Target, a four-helix bundle protein from Chloroflexota: MPQKYALEPKGLRTLRAFQLAMKLADSVYEATSYFPKSEFRLIGQMRGAAVSVFGNIAEGYGRNAIGDYIRFCEIARGSLAELGSYIEFCQKQKMLRSQDEARLLDLYNHTWNTLGALIRSLRKKKLDGTWDRTYSAVHEEQELYGI

Starting antibody Fv: VH: QVQLQQSGADLVRPGASVKLSCTASGFTSSVQVFHWVKQRPEQGLEWIGRIIANYGDTKYAPKFQDKATLTADTSSNTAYLQLSSLTSEDTAVYYCGRGYFNLSWGQGTTLTVSS VL: DIVMTQSQKLMSTSVGDRVSITCKASQIISDQLAWYQQKPGQSPKPLIYLASIRHTGVPDRFTGSGSGTDFTLTINNVQSDDLADYFCLQLGDTHSTFGAGTKLELK

Computed backbone of the complex, before any changes:
């Protein structure tokens, strides 16, 4: 979809943690599409955890209070850890094609590190009193930039 | 934070084989993807191939299918590029890259093939 | 084999300008496209991966865009340190290919 027709809030799509979480979810859907149909419960759990990562980041981004933003990003990190456990289980059960496993691990690690950096940045802004609400709720029609 | 250390420069004769190495350090996963890239003087970059180390899963560019062999040792986080039947056309800098989507690059290894 | 075409081999610019470097794939590819900067005698340095995600530490004046077959690296407010060669790389399921490169130089 061309960027000039993207849904509001457009600033969310410049957030690296959100971008990576979306790519990770894409990769989970791709990898799990090769699973036997008998694994439908595991497939559903993995896809649900993956979607919850970017979903909770987006919900935090949309909140007015920085405390809520931090809290939803922490919930996203919880869903990410859950997904990581499923990926590790799939590795041990040899359920993943080699390039799917490599792709998932690479995206997982990037997402984990970037989401962690976002949470630390938000906590620092809360502690310092430097939070600017324009990043999360009210200024999507201004200039696009991430935190 | 991942660092790639490549083996030192090498001077070899035509017809010989050589084995170049690339060792990853820092944060690493249980599965690593190593790429190998050739750059002749004043020329662009040529992708040779990649290996998914834990699986031994290799892919090669067609040009290098009969020239290059990629192997890896997961216990030492080291990837290897073996080049066979060397000619002057193999004189180049060889880079290793690590990652699936975004390559961290090694410092390069200069290979000179001279009679 | 997927051919990556960087139609502009050489681009002349001035400090402060906006420059767009293009990369076109011979067939539709995924978003697994990366951009690298290389200066003489140095290893390539990562700029953009997954078509649009900046590598850690890369200034926001570098942006990547595009999908399918048409990809663009845009450099806003060009600085003298940006004068280098720029390569695209597609990281495909079968094998990967580089574009031939675009050299950015000062007018």
């Amino acid at each position: 979809m061309p960027q000039k027709y993207a849904l509001e809030p457009k600033g969310l799509r410049t957030l690296r943690a959100f971008q990576l979480a979306m790519k990770l979810a894409d990769s989970v859907y791709e990898a799990t599409s090769y699973f036997p149909k008998s694994e439908f419960r595991l497939i559903g759990q993995m896809r649900g955890a993956a979607v919850s990562v970017f979903g909770n980041i987006a919900e935090g981004y949309g909140r007015n209070a920085i405390g809520d933003y931090i809290r939803f990003c922490e919930i996203a990190r919880g869903s990410l850890a859950e997904l990581g456990s499923y990926i590790e289980f799939c590795q041990k059960q040899k359920m993943l094609r080699s390039q799917d496993e490599a792709r998932l691990l690479d995206l997982y690690n990037h997402t984990w590190n970037t989401l962690g950096a976002l949470i630390r940045s938000l906590r620092k802004k809360k502690l310092d009193g430097t939070w600017d609400r324009t990043y999360s709720a009210v200024h999507e029609e201004q200039e696009l930039y991430g935190i | 934070q991942v660092q790639l250390q490549q083996s030192g420069a090498d001077l070899v004769r035509p017809g010989a084989s050589v084995k170049l190495s690339c060792t990853a350090s820092g944060f690493t996963s249980s599965v690593q993807v190593f790429h190998w890239v050739k750059q002749r003087p004043e020329q662009g970059l040529e992708w040779i191939g990649r290996i998914i180390a834990n699986y031994g899963d290799t892919k090669y560019a067609p040009k290098f299918q009969d020239k290059a062999t990629l192997t890896a040792d997961t216990s030492s986080n080291t990837a290897y590029l073996q080049l066979s039947s060397l000619t002057s056309e193999d004189t180049a800098v060889y880079y290793c890259g690590r990652g699936y989507f975004n390559l961290s690059w090694g410092q390069g290894t200069t290979l000179t093939v001279s009679s | 084999d997927i051919v990556m075409t960087q139609s502009q081999k050489l681009m002349s610019t001035s400090v402060g300008d906006r420059v767009s470097i293009t990369c076109k794939a011979s067939q539709i590819i995924s978003d697994q496209l990366a951009w690298y900067q290389q200066k003489p005698g140095q290893s390539p340095k990562p700029l953009i991966y997954l078509a649009s995600i900046r590598h850690t530490g890369v200034p926001d004046r570098f942006t990547g865009s595009g999908s399918g077959t048409d990809f663009t690296l845009t450099i806003n407010n060009v600085q003298s340190d940006d004068l280098a060669d720029y390569f695209c790389l597609q990281l495909g399921d079968t094998h990967s290919t580089f574009g031939a490169g675009t050299k950015l130089e000062l007018k």

The site is helical, spanning Arg16 to Glu30 and Gln91 to His110 of the target. Binder residues carry a VH or VL prefix, target residues carry none, and numbering is sequential along each chain, not by an antibody scheme. Initially, the VH loops cover Ser98 to Leu107, while VL mainly meets Arg16, Gln19, Leu20 and Lys23.

All structures and binding outcomes here come from computation, not measurement. Each variant is made from and compared with the baseline, the best design up to that point.

With VL T56V, predicted binding stays about the same. This CDR-L2 position gives up its hydrogen bond to Arg16 and rests against Tyr145 instead, while the VH Phe101 backbone gains a hydrogen bond to Asp106. The Arg16 bond appears replaceable, but the change is not kept.

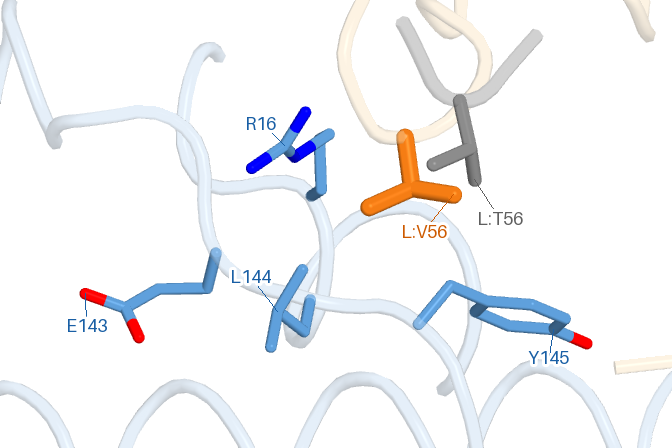
VL T56V near Arg16 and Tyr145, with the old side chain gray, the new one orange and target residues blue. Dashes in these pictures mark polar contacts in a single prediction; only those that persist from model to model count as bonds in the text.

The VL D93Y variant, set against the baseline, is a weaker predicted binder. VL Asp93, in CDR-L3, hydrogen-bonds to Gln99, whereas tyrosine finds no lasting contact, and VH Ile52 also loses touch with Gln99. A small polar side chain seems to suit this spot better than a ring.

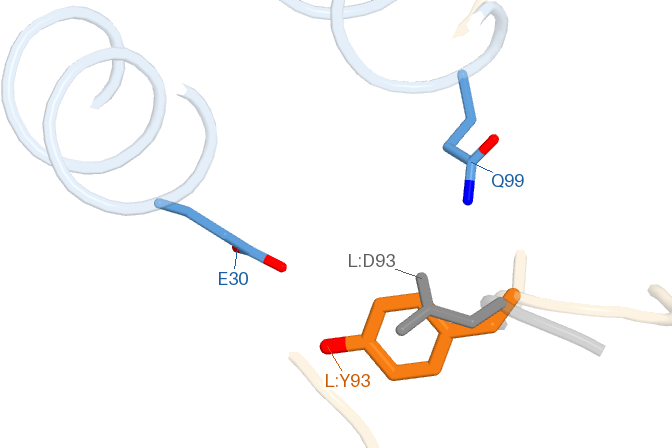
VL D93Y with target Glu30 and Gln99.

For VH S30I+R50Y+Y100S, the computed verdict is unfavorable. VH Tyr100, in CDR-H3, lies across Gln99, Ala102, Arg103 and Asp106, and serine reaches only the last two. The other changes remove glancing contacts with Gln91, Leu105 and Gln99. Losing the ring is a plausible cause, although the three effects cannot be separated.

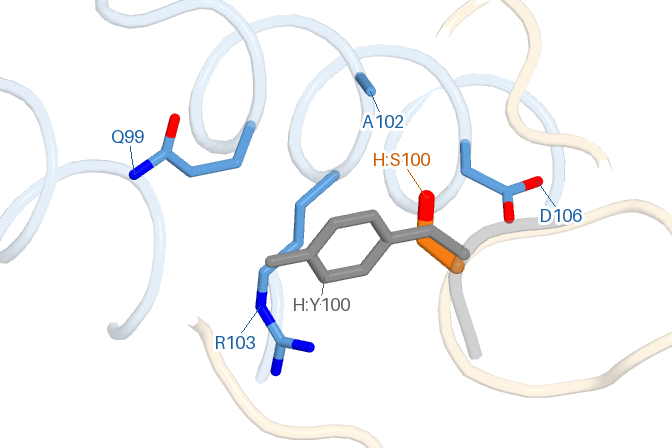
VH Y100S with target Gln99, Ala102, Arg103 and Asp106.

One would expect VH S29N+Y55L with VL T56H to bind more weakly than the baseline. In CDR-H2, VH Leu55 still touches Ser98 but lacks the tyrosine's packing and hydrogen bond with Glu101. VH Asn29 loses a faint contact with Asn109, and VL His56 trades Arg16 for Tyr145. Valine made that same trade harmlessly, which tentatively points to the lost Glu101 contacts.

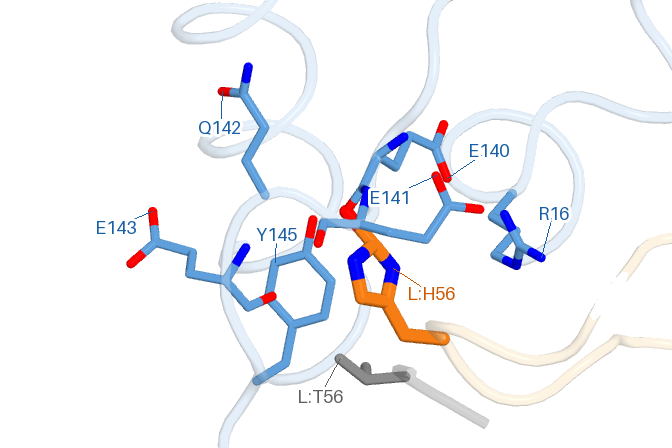
VL T56H with target Arg16, Glu140 to Glu143, and Tyr145.

VH Y55W+Y100Q with VL L50F is predicted to underperform the baseline by a wide margin. VH Gln100 retains only Asp106, and VH Trp55 lies against Glu101 and Ala102 without the former hydrogen bond. VL Phe50 adds Leu107 to its Lys23 contact, but VH Val31 loses Glu101 and VH Ile52 loses Ser98 and Gln99. Together, the changes seem to loosen the VH hold on this helix.

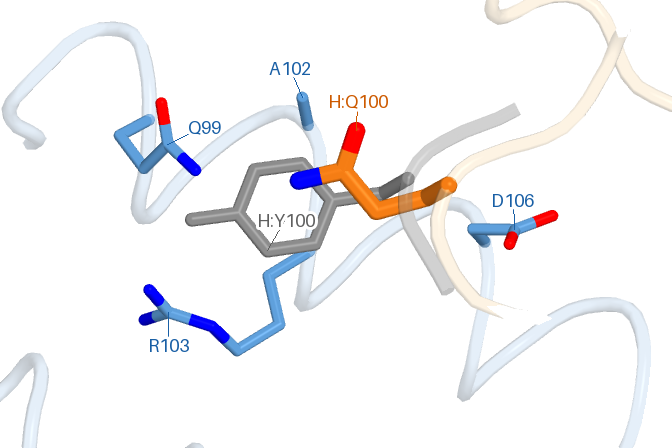
VH Y100Q with target Gln99, Ala102, Arg103 and Asp106.

With VH Y100K alone, predicted binding falls sharply. The complex cannot be modelled reliably, so the new contacts are unknown. Lysine lacks the tyrosine's flat surface and would bring a positive charge near Arg103, and either could contribute.

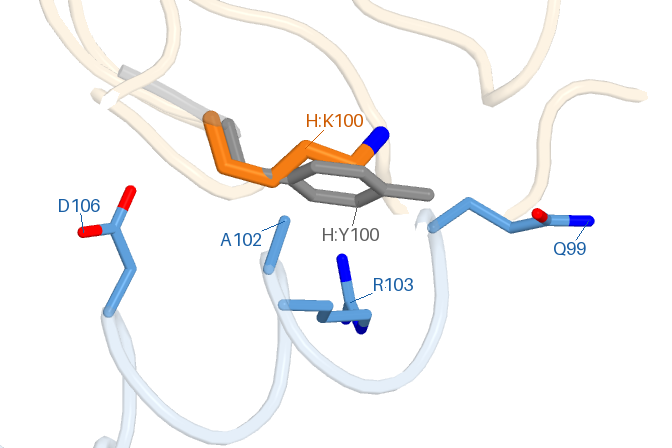
VH Y100K with target Gln99, Ala102, Arg103 and Asp106.

The VH V33M+Y55G with VL D93A variant is a far weaker predicted binder than the baseline. It removes the side chains that hydrogen-bond to Glu101 and Gln99 and lengthens a CDR-H1 residue that grazed Ala102. No dependable binding geometry emerges, and no single change can be blamed.

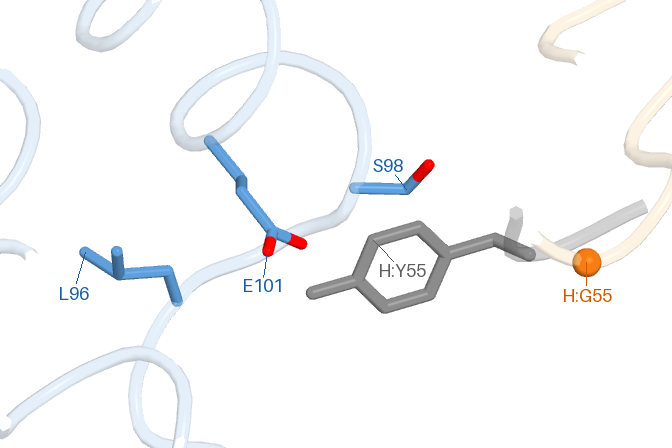
VH Y55G with target Leu96, Ser98 and Glu101.

For VH Y100D, the predicted effect on binding is unfavorable. Aspartate forms a salt bridge with Arg103, and its backbone hydrogen-bonds to Asp106, but contact with Gln99 and Ala102 disappears. Neighboring VH Phe101 exchanges Arg103 for His110. Pairing a charge apparently does not make up for the surface that the ring covered.

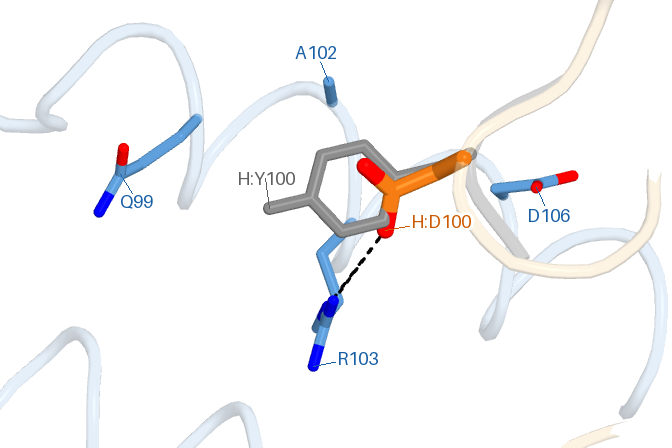
VH Y100D with target Gln99, Ala102, Arg103 and Asp106.

One would expect VH L103T to bind more tightly than the baseline. Leucine at this CDR-H3 position has no persistent target contact, whereas threonine sits against His110 and hydrogen-bonds to it. The backbones of VH Tyr100 and VH Phe101 also gain hydrogen bonds to Asp106, suggesting that the small hydroxyl-bearing residue helps seat the loop. This variant becomes the baseline.

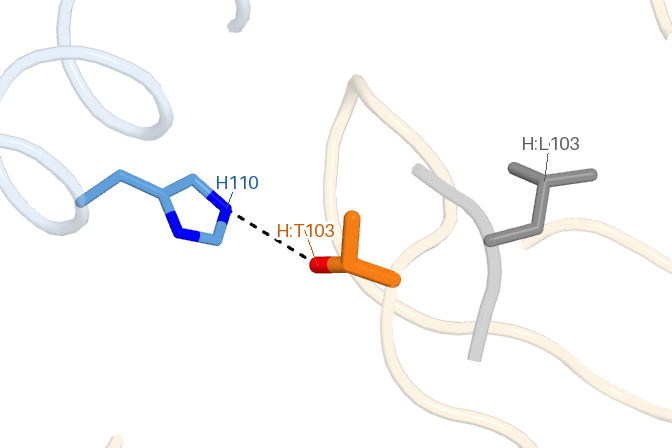
VH L103T with target His110.

VH R50Y+I52L+F101T is predicted to fall far short of the new baseline. In that baseline, VH Arg50 hydrogen-bonds to Gln99, VH Ile52 touches Ser98 and Ala102, and VH Phe101 lies against Arg103, Asp106 and Leu107. Altering all three leaves the binder's placement uncertain, so their separate contributions are unresolved.

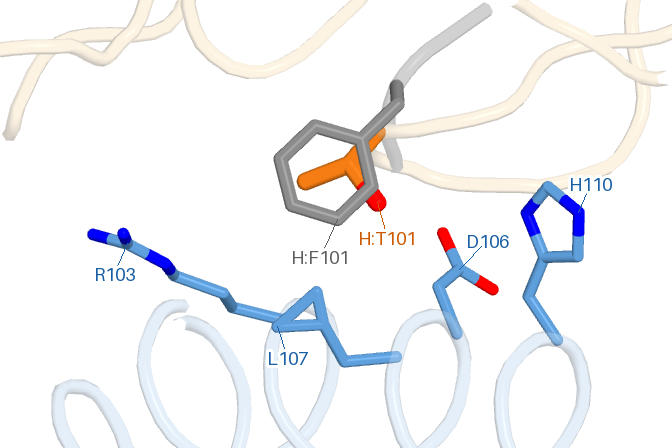
VH F101T with target Arg103, Asp106, Leu107 and His110.

With VH Y100W, predicted binding holds roughly steady. Tryptophan covers the same residues as tyrosine and preserves the backbone bond to Asp106, losing only a hydrogen bond to Gln99. Broad aromatic contact therefore seems to matter more here than the hydroxyl. The baseline keeps tyrosine.

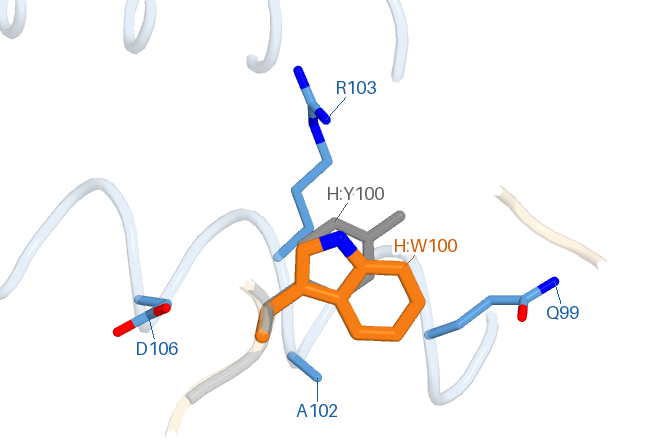
VH Y100W with target Gln99, Ala102, Arg103 and Asp106.

The VL I53V variant is predicted to be about equivalent to the baseline. The shorter CDR-L2 side chain keeps Leu20 and lets go of Gln19, a contact that appears to add little. Isoleucine stays.

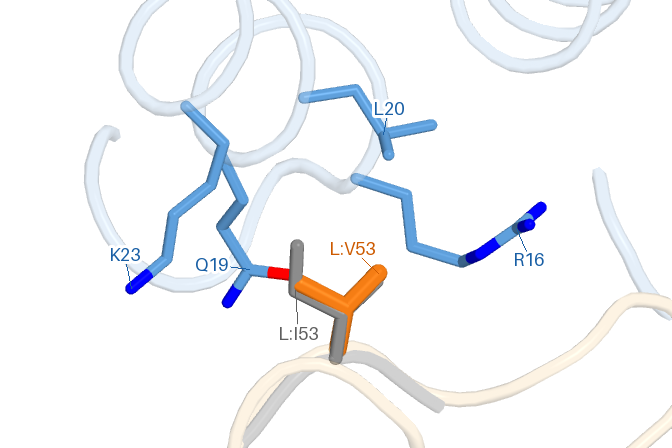
VL I53V with target Arg16, Gln19, Leu20 and Lys23.

For VH R50M+Y55L+Y100F, the modelled verdict is unfavorable. VH Met50 and VH Phe100 both lose Gln99, and VH Leu55 touches Ser98 and Glu101 without hydrogen bonding. Tryptophan showed that one bond to Gln99 is dispensable, so the cost may lie in the other losses or in their sum. Phenylalanine cannot be judged separately.

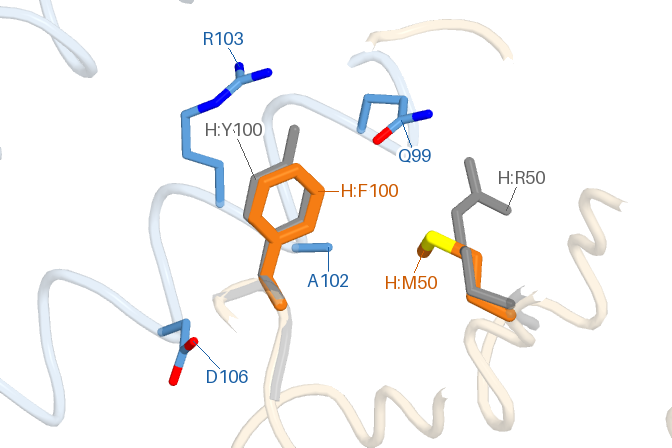
VH Y100F and R50M with target Gln99, Ala102, Arg103 and Asp106.

One would expect VH N54K+Y100W with VL S30K to bind more tightly than the baseline. VH Lys54 forms a salt bridge with Glu101 from a CDR-H2 position where asparagine made no stable contact. VH Trp100 preserves the aromatic packing, and VL position 30 remains without a partner. VL Asp93 gains a salt bridge with Arg103, though it also nears the like-charged Glu30. Since Y100W alone was neutral, the new salt bridges are a likely explanation, but neither lysine is tested alone. All three changes enter the baseline.

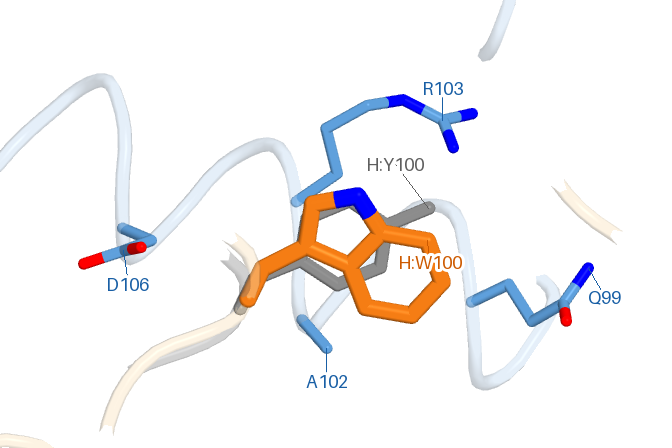
VH Y100W with target Gln99, Ala102, Arg103 and Asp106.

VH G99F is predicted to perform far worse than this baseline. Phenylalanine, like glycine, only brushes Asp106, yet the VH Trp100 backbone bond to Asp106, the VH Arg50 bond to Gln99 and the VH Ile52 contact with Ala102 all vanish. Glycine probably permits a CDR-H3 shape or closeness of approach that a bulky residue prevents.

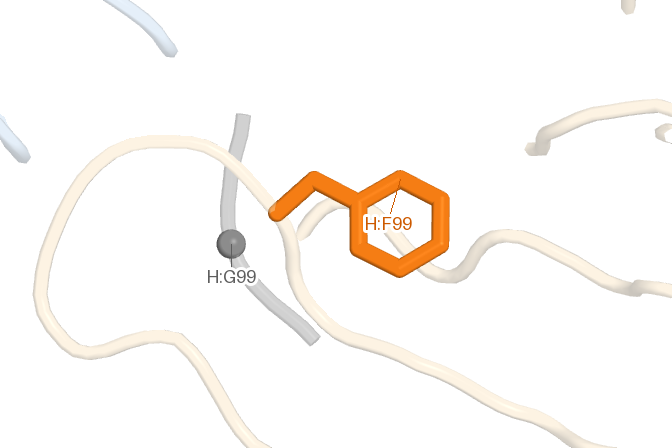
VH G99F, with the old binder overlaid on the new pose and no target residue near enough to be drawn.

The best design overall carries VH N54K+Y100W+L103T and VL S30K. It is predicted to bind far better than the starting Fv, and its interface is modelled with confidence.

Final sequence: VH: QVQLQQSGADLVRPGASVKLSCTASGFTSSVQVFHWVKQRPEQGLEWIGRIIAKYGDTKYAPKFQDKATLTADTSSNTAYLQLSSLTSEDTAVYYCGRGWFNTSWGQGTTLTVSS VL: DIVMTQSQKLMSTSVGDRVSITCKASQIIKDQLAWYQQKPGQSPKPLIYLASIRHTGVPDRFTGSGSGTDFTLTINNVQSDDLADYFCLQLGDTHSTFGAGTKLELK

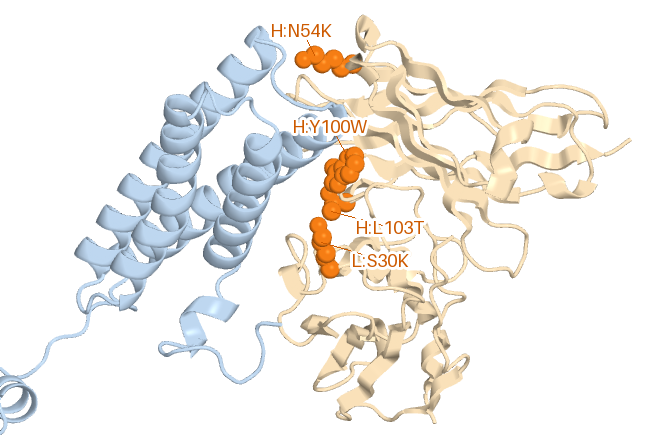
The final complex, with the target pale blue, the binder pale orange and side chains that differ from the start as orange spheres.

The predictions favor a binder anchored on the helix from Ser98 to His110. CDR-H3 does best with glycine at VH 99, tyrosine or tryptophan at VH 100 spanning Gln99 to Asp106, and threonine at VH 103 to meet His110. VH Phe101 covers Arg103 and Leu107, and the loop's backbone bonds to Asp106. Around this core, the favored design pairs VH Lys54 and VH Tyr55 with Glu101, VH Arg50 with Gln99, and VL Asp93 with Arg103, while VH Val31 and VH Ile52 supply aliphatic contact at Ala102. Support for most of these comes from combined changes or modelled contacts alone.

On the other helix, VL Asp31 pairs with Lys23, and the nearby VL positions 53 and 56 each tolerate valine. The predictions argue against bulk at VH 99, charged side chains at VH 100, tyrosine at VL 93, and stripping several hydrogen bonds from Gln99 and Glu101 at once.